A phenylalanine on an exposed loop was the landmark of this site on large ribosomal subunit protein uL16c, with side chains from two binder helices gathered around its ring. The binder was a 71-residue helical miniprotein. All structures and binding outcomes here came from computational prediction, and none was measured.

Target sequence: MLSNPKRTRFRKQHRGRMKGISYRGNRICFGRYALQALEPTWITSRQIEAGRRAMTRYARRGGKIWVRIFPDKPVTVRPTETRMGSGKGSPEYWVSVVKPGRILYEMGGVSEIVAREAISIAASKMPIRTQFIIAG

Starting binder: DEEDFRAFKRLFRRFVGNEPEESLREFFEDIAEQMGLAEIRSAAERHAIIERIVRAQGRRQREALGLPPEQ

Backbone model:
Amino acid sequence: MLSNPKRTRFRKQHRGRMKGISYRGNRICFGRYALQALEPTWITSRQIEAGRRAMTRYARRGGKIWVRIFPDKPVTVRPTETRMGSGKGSPEYWVSVVKPGRILYEMGGVSEIVAREAISIAASKMPIRTQFIIAG
Amino acid sequence: DEEDFRAFKRLFRRFVGNEPEESLREFFEDIAEQMGLAEIRSAAERHAIIERIVRAQGRRQREALGLPPEQ
């Protein structure tokens, strides 16, 4: 019995992206190690900065850190309710829309042990499940 | 678009450093998707967004190395 199944889908018929893979932002670009999101969420600029600062602590004097997500979406506390009177509109906070598979941070110039620790701390700042990955 | 990518490469080299072109293109296209650059008609506005992101990355690299921030 030949059980060597081939993809029967025609590559020329890719009109929608296949689920979960070949998604932009899901490959390591620069570092050797990375933190990858496993769930969809919005991540605030504060959370992004907290993770970055945690990694910087471990990367001092030679490590490099890349942040792959950008909190470009403003979220205003809409004054249709309660926040209108506190300081003329609350400070807006900013979020990055994150999908499963997106690389959040990259790290290079450090050992795997250091990277695992640094990235583990950064992961603890994220509101979702994530995983540590290695380039290659 | 290609002019945006060339501007990105110039800025990245200036503020962050040298990296392989394929890595730069992947990162740039990631930025373009996240920031919706294709929907922004003004090239000056697109390039300002690109510059802001690249300069922030440069700042992070300098901080990690213990160097003073460039601004």

That landmark, target Phe70, touched binder Phe27, Ile31, Gln34 and Met35 on helix 2 and Ile53 on helix 3. Target Phe30 lay against binder Phe12, Glu19, Ser23 and Phe27, while binder Asp30 paired with target Arg68 and Arg102. Helix 3 also met the target strand from Lys64 to Val67 and reached target Arg52 on a helix. Each mutant was made from the best design so far, called the baseline, and compared with it.

### Mutant 1: E33D/I53V

E33D/I53V left predicted binding about the same. The shorter acid at binder position 33 still lay against target Arg24, and valine at 53 reached target Phe70 as isoleucine had. Each change removed a carbon while preserving both the chemistry and the partner. The starting design remained the baseline.

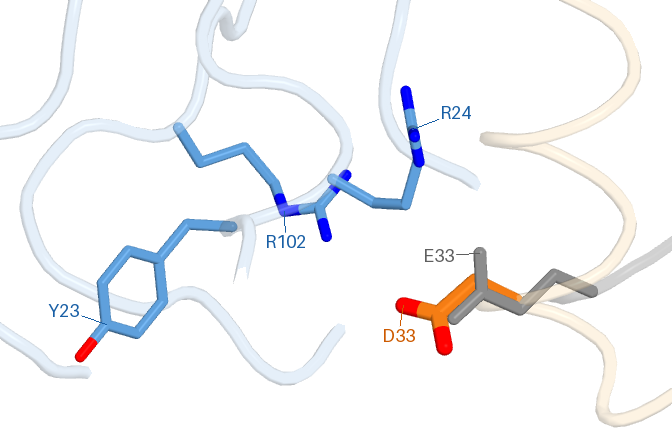
E33D near target Tyr23, Arg24 and Arg102, with the old side chain in gray, the new one in orange and target residues in blue. Here and below, any dashes link polar atoms that lie close in one sampled model; some don't hold up in repeat predictions, and the text doesn't count them.

### Mutant 2: E19L/E29V

With E19L/E29V, predicted binding was much weaker, and the pair was dropped. Binder Glu19, in a loop, had rested on target Phe30, and Glu29 on helix 2 had formed a salt bridge with target Arg24. The mutant could not be placed reliably on the target. Removing two acids beside such a basic surface was a plausible cause.

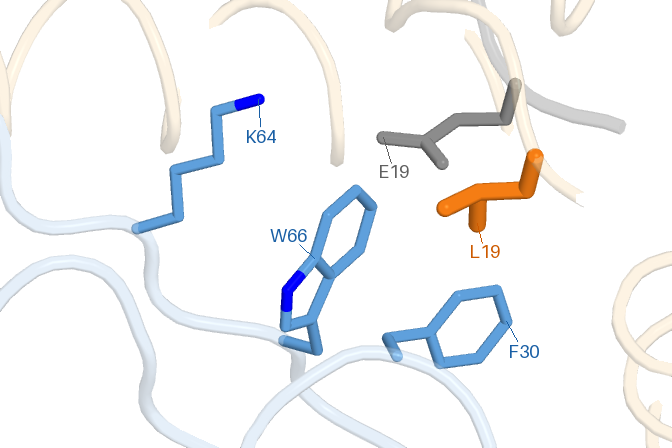
E19L with target Phe30, Lys64 and Trp66.

### Mutant 3: L24Y/E26Y

L24Y/E26Y weakened predicted binding sharply and was discarded. On helix 2, binder Leu24 had only grazed target Phe30, while Glu26 had lain against target Arg27 and Cys29. No dependable bound arrangement emerged, so there were no new contacts to explain the loss or to show which tyrosine mattered.

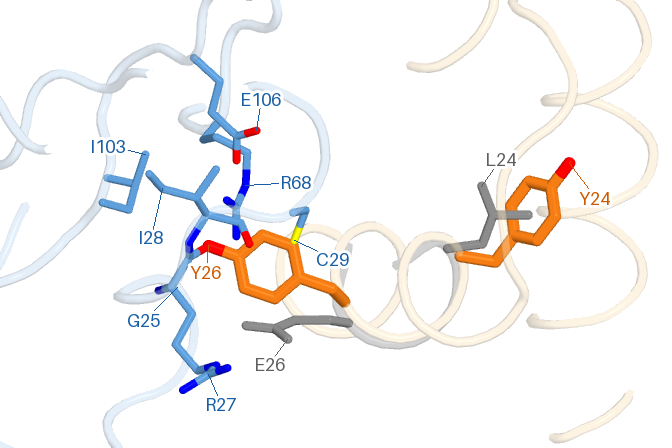
L24Y/E26Y superimposed on the earlier design's pose, near target Arg27, Cys29 and Arg68.

### Mutant 4: E26Y/F27Y

E26Y/F27Y gave stronger predicted binding and became the baseline. Binder Tyr26 kept the glutamate's contacts with target Arg27 and Cys29, and also leaned on target Arg24 and hydrogen-bonded to its backbone. Binder Tyr27 retained target Phe30, Arg68 and Phe70 and added Cys29, while binder Leu24 settled against Phe30.

Broader aromatic coverage of these loops may have helped, though neither change was tested alone. Since E26Y was accommodated here, L24Y became the likelier problem in the previous mutant.

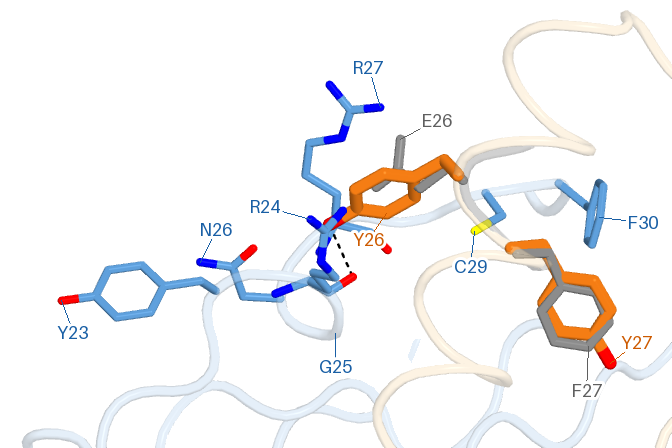
E26Y/F27Y with the old binder superimposed on the new pose, beside target Arg24, Arg27, Cys29 and Phe30.

### Mutant 5: Y26N/E63H

Predicted binding was far weaker for Y26N/E63H, so the baseline stood. Binder Asn26 lost the tyrosine's backbone hydrogen bond and scarcely reached target Arg27 and Cys29. On helix 3, His63 gave up the glutamate's salt bridge to target Arg52 and most of its contact with Thr56. Either loss could have been responsible.

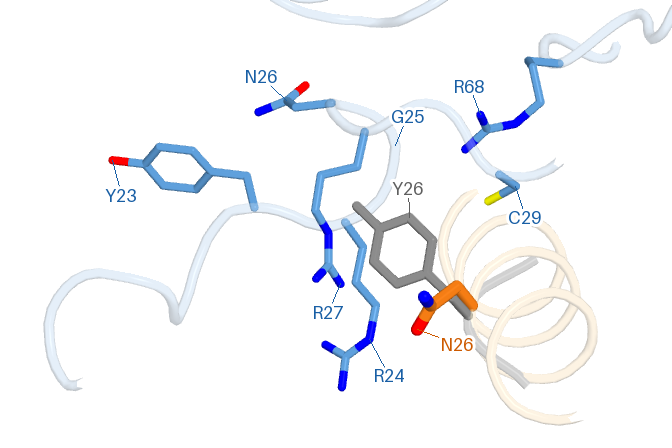
Y26N among target Arg24, Arg27 and Cys29.

### Mutant 6: E2D/L65Q

E2D/L65Q strengthened predicted binding, and both changes were carried forward. Binder position 2 had no lasting target contact with either acid. Leu65 on helix 3 had rested on target Gly62, whereas Gln65 only skimmed target Arg61 through Lys64. A polar amide might suit that glycine-rich stretch, but the contacts did not explain the gain.

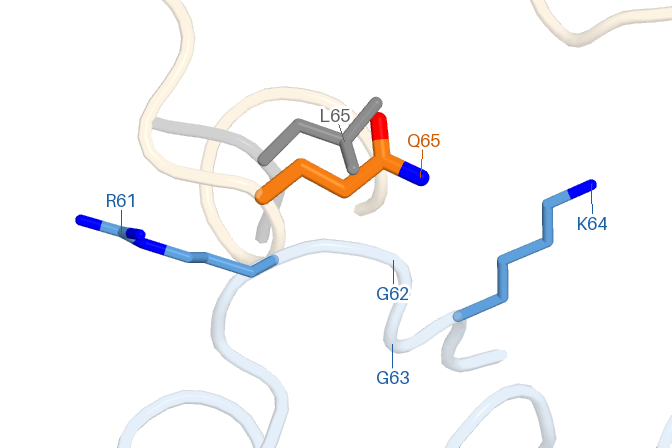
L65Q beside target Arg61, Gly62, Gly63 and Lys64.

### Mutant 7: Y27H/E29D

Y27H/E29D had weaker predicted binding and was set aside. Binder His27 kept target Cys29 and Phe30 but no longer reached Arg68 or Phe70, and binder Leu24 slipped off Phe30. Position 29 went from no stable contact to a faint one with target Arg24. The smaller ring at 27 probably cost more than was recovered by new hydrogen bonds from binder Tyr26 to the target backbone.

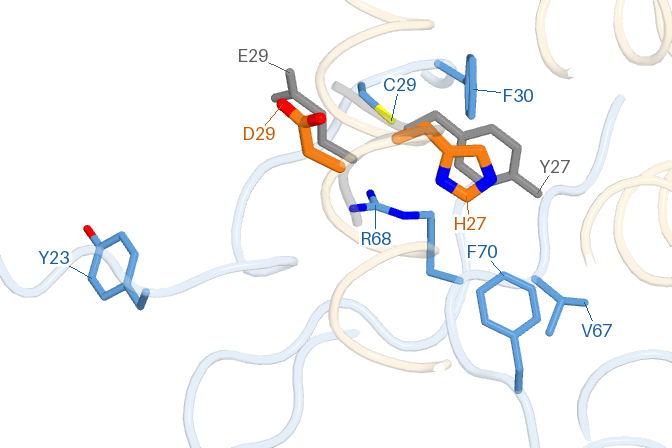
Y27H/E29D with target Cys29, Phe30, Arg68 and Phe70.

### Mutant 8: E33N/Q57E

After E33N/Q57E, predicted binding was much weaker, and neither change was kept. Binder position 33 lost only marginal contacts. Binder Gln57 had hydrogen-bonded to the backbone of target Ile65 and Val67 and lain against Trp66, but Glu57 hardly engaged them. Glutamine can both donate and accept hydrogen bonds, while charged glutamate only accepts, which likely made it a poor match for this strand edge.

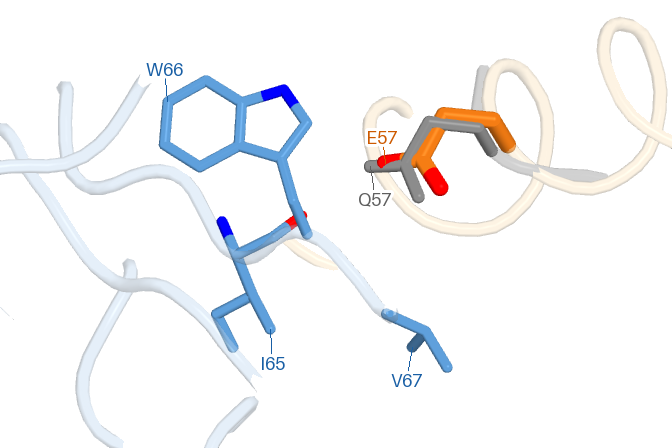
Q57E opposite target Ile65, Trp66 and Val67.

### Mutant 9: E33D/R60F

Predicted binding grew stronger with E33D/R60F, which became the baseline. Binder Arg60 had touched target Arg52 and Val67, putting two positive charges close together. Phe60 kept both partners without that repulsion. Binder position 33 went from glancing contacts to none that lasted, and E33D had already appeared in a neutral pair, so R60F was the likelier contributor, though it was never isolated.

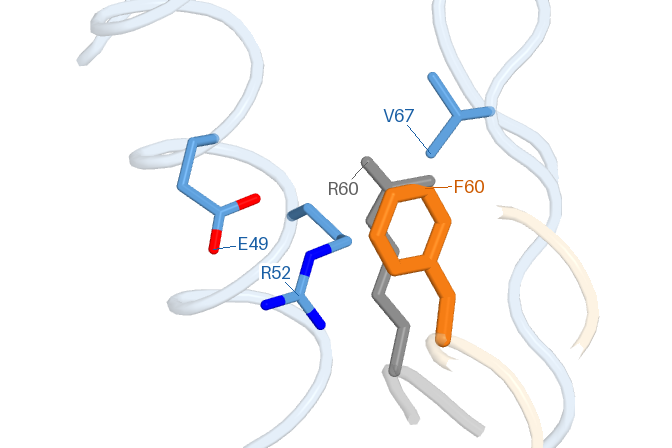
R60F next to target Glu49, Arg52 and Val67.

### Mutant 10: E19D/F60D

E19D/F60D made predicted binding far weaker and was rejected. Binder Asp19 still touched target Phe30. Binder Asp60 gained a salt bridge with target Arg52 but lost Val67, and binder Tyr27 lost target Cys29. Nonpolar coverage of Val67 may have been worth more than charge pairing, although the shorter acid at 19 could also have contributed.

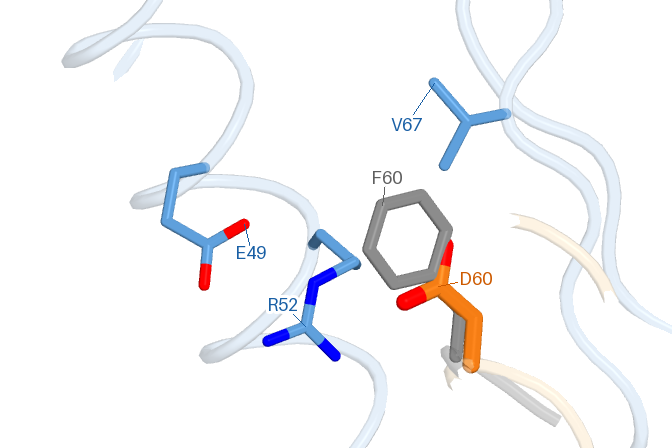
F60D next to target Glu49, Arg52 and Val67.

### Mutant 11: Y26D/I53V

Y26D/I53V made little difference to predicted binding, and the baseline was retained. Binder Tyr26, by then lying against target Tyr23 and Cys29, gave way to an aspartate that just brushed Cys29. Binder Val53 kept target Phe70, though Ile31 and Gln34 stopped packing against that ring. The tyrosine at 26 therefore appeared dispensable in this background.

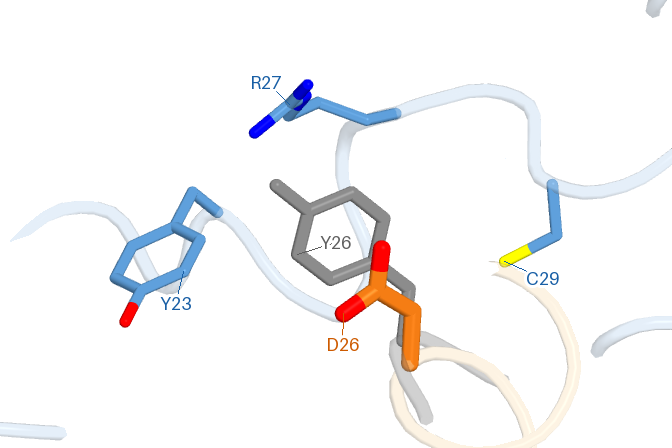
Y26D near target Tyr23, Arg27 and Cys29.

### Mutant 12: F12Y/D30T

For F12Y/D30T, predicted binding was weaker, and the mutant went no further. On helix 1, Tyr12 kept target Phe30 and added a hydrogen bond to target Trp66. Binder Thr30 lost the aspartate's salt bridges to target Arg68 and Arg102, and binder Gln34 rearranged its hydrogen bonds. The new polar contacts apparently did not replace a negative charge between two arginines.

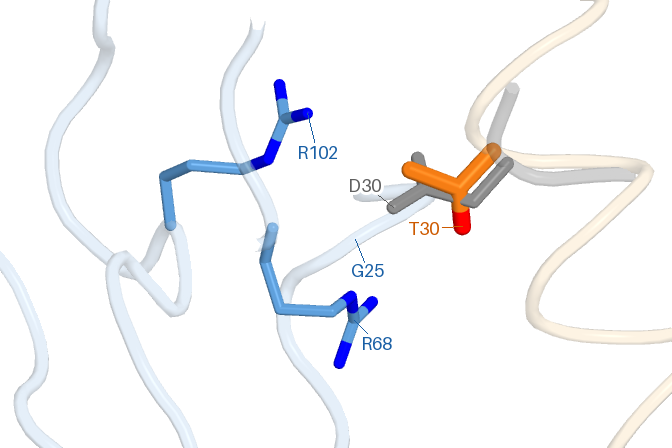
D30T with target Gly25, Arg68 and Arg102.

### Mutant 13: M35P/E63R

M35P/E63R led to much weaker predicted binding and was discarded. Binder Pro35 kept little of the methionine's contact with target Asp72, and proline may have distorted the end of helix 2. Binder Arg63 replaced a salt bridge to target Arg52 with a like-charge encounter. Binder Asp30 also lost its bridge to target Arg102. Both changes were plausible liabilities.

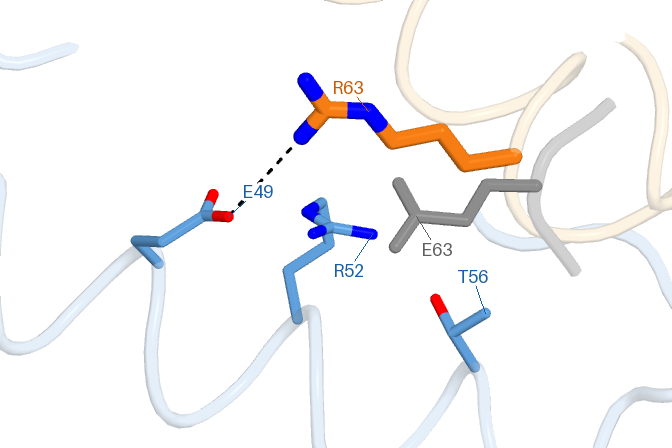
E63R beside target Glu49, Arg52 and Thr56.

### Mutant 14: E19D/Q61L

Predicted binding weakened greatly with E19D/Q61L, leaving the baseline in place. Binder Asp19 again kept target Phe30. Binder Gln61 had touched target Lys64 and Ile65 and hydrogen-bonded to the Ile65 backbone. Leu61 lay against Ile65 and Trp66 but could not make that bond, and several helix 2 contacts loosened. The missing bond was a reasonable explanation, but E19D had now featured in two large losses and could not be cleared.

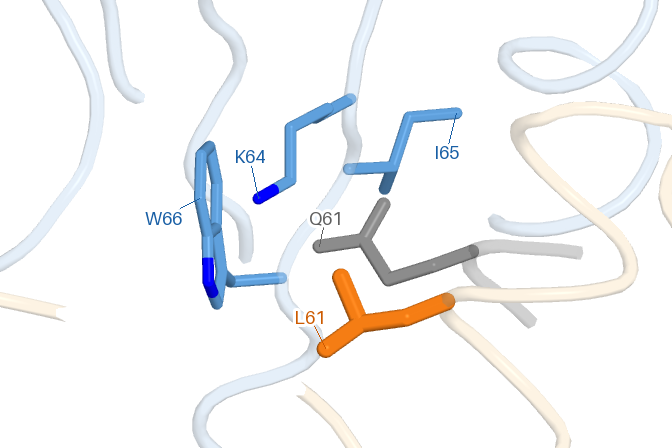
Q61L against target Lys64, Ile65 and Trp66.

### Mutant 15: Q57N/Q61R

Q57N/Q61R was predicted to bind far more weakly and was dropped. Binder Asn57 still hydrogen-bonded to the backbone of target Val67 but lost Ile65 and Trp66. Binder Arg61 also gave up its bond to Ile65 and brought positive charge near target Lys64. The result suggested that reach and charge both mattered along this strand.

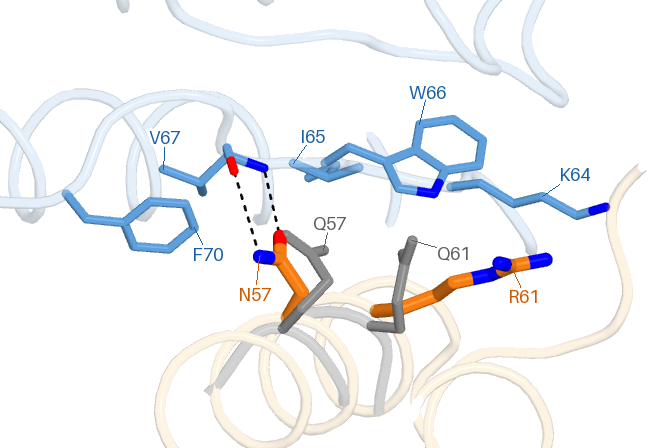
Q57N/Q61R along target Lys64, Ile65, Trp66 and Val67.

### Mutant 16: F12Y/I53W

With F12Y/I53W came much weaker predicted binding, and the baseline held. Binder Tyr12 hydrogen-bonded to target Trp66 but this time left Phe30. Binder Trp53 still touched target Phe70, while binder Gln34 and Met35 lost their packing against Phe70 and Asp72, respectively. Where isoleucine and valine had both fitted, the bulky indole may have crowded helix 2.

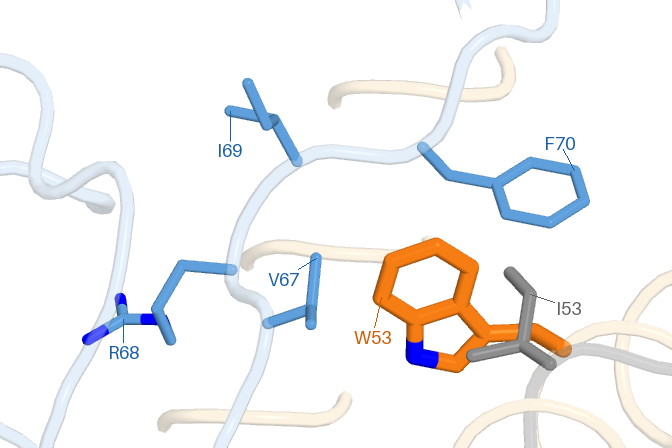
I53W near target Val67, Arg68, Ile69 and Phe70.

### Mutant 17: E19Q/G66P

E19Q/G66P weakened predicted binding and was not kept. Both binder loop positions held their contacts, with Gln19 on target Phe30 and Pro66 just grazing target Arg60. However, target Ile65 lost its hydrogen bond from binder Gln57 and its contact with binder Ala64. Proline may have strained the end of helix 3, or the lost charge at 19 may have mattered.

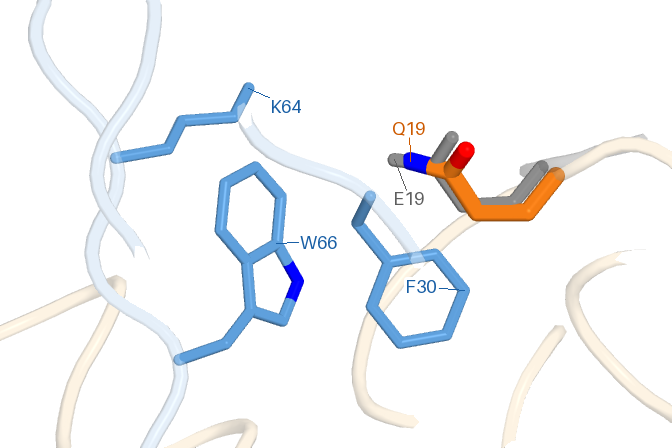
E19Q with target Phe30, Lys64 and Trp66.

### Mutant 18: D30N/A64H

Predicted binding was weaker for D30N/A64H, which was passed over. Binder Ala64 had simply touched target Ile65, whereas His64 added packing and hydrogen bonds in the stretch from target Thr56 to Gly62. Binder Asn30 traded the salt bridges to target Arg68 and Arg102 for hydrogen bonds to Arg68 and the Gly25 backbone. As with threonine, neutralizing position 30 seemed to outweigh added contacts, though the histidine could have carried its own cost.

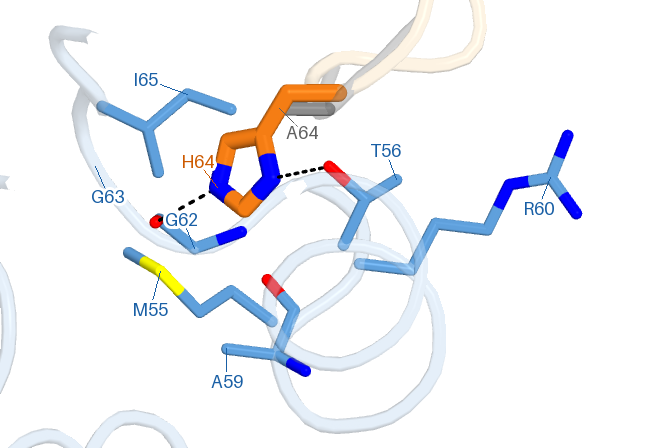
A64H among target Thr56, Ala59, Gly62 and Ile65.

### Mutant 19: Q57K/F60L

Q57K/F60L left predicted binding far weaker and was rejected. Binder Gln57 had gripped the backbone of target Ile65 and Val67, and Phe60 had covered target Arg52 and Val67. The mutant had no trustworthy placement from which to read contacts. Lysine cannot accept a hydrogen bond as glutamine does, and leucine offers less surface than phenylalanine, so either might have hurt.

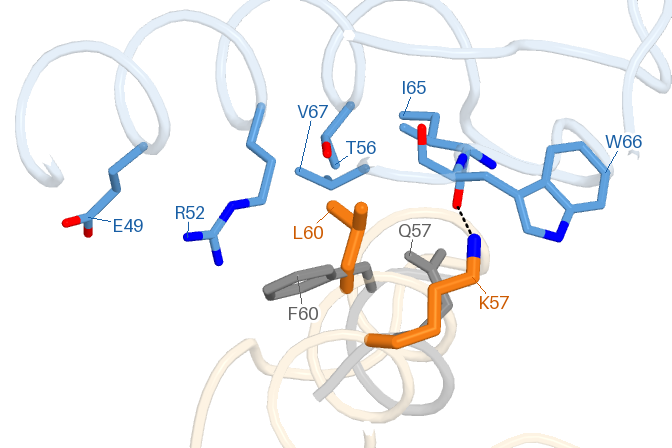
Q57K/F60L with target Arg52, Ile65, Trp66 and Val67.

### The best design

Mutant 9 was the best overall, with much stronger predicted binding than the starting binder. It carried E2D/E26Y/F27Y/E33D/R60F/L65Q. In its modelled complex, binder Gln65 rested on target Gly62 and hydrogen-bonded to the Gly63 backbone, a firmer contact than when it was introduced.

Final binder: DDEDFRAFKRLFRRFVGNEPEESLRYYFEDIADQMGLAEIRSAAERHAIIERIVRAQGRFQREAQGLPPEQ

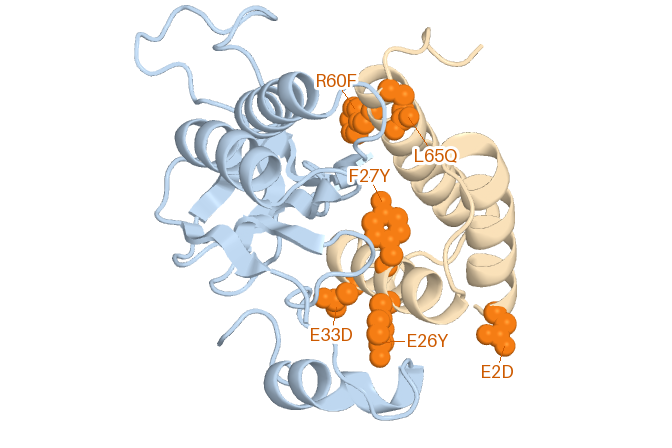
The whole final complex, with the target in pale blue, the binder in pale orange and side chains that differ from the start as orange spheres.

### What this target wanted

Because the changes came in pairs, preferences at single positions remained inferences. The predictions favored a large aromatic residue at binder position 27, spanning target Phe30 and Phe70. Binder Phe12 and Leu24 supported it at Phe30, as did Ile31 and a compact branched residue at 53 at Phe70. They also favored acids facing the target's arginines, with binder Asp30 between Arg68 and Arg102 and binder Glu63 at Arg52. At binder position 60, phenylalanine across target Arg52 and Val67 fared best.

For the exposed target backbone, the predictions favored glutamine at binder positions 57 and 61, and every mutant that replaced either was predicted to bind much more weakly. Binder Ser23 and Gln34 also bonded to the backbone but were never varied. Positions 26 and 33 tolerated aspartate, whereas every mutant that replaced Glu19 lost ground, for reasons the contacts left unclear.

The changes to avoid, by these predictions, were neutralizing binder Asp30, placing positive charge beside target Arg52 or Lys64, shrinking the rings at binder positions 27 and 60, and probably adding bulk at 24 or 53 or proline at 35 or 66. Extra hydrogen bonds elsewhere did not rescue mutants that gave up the central contacts.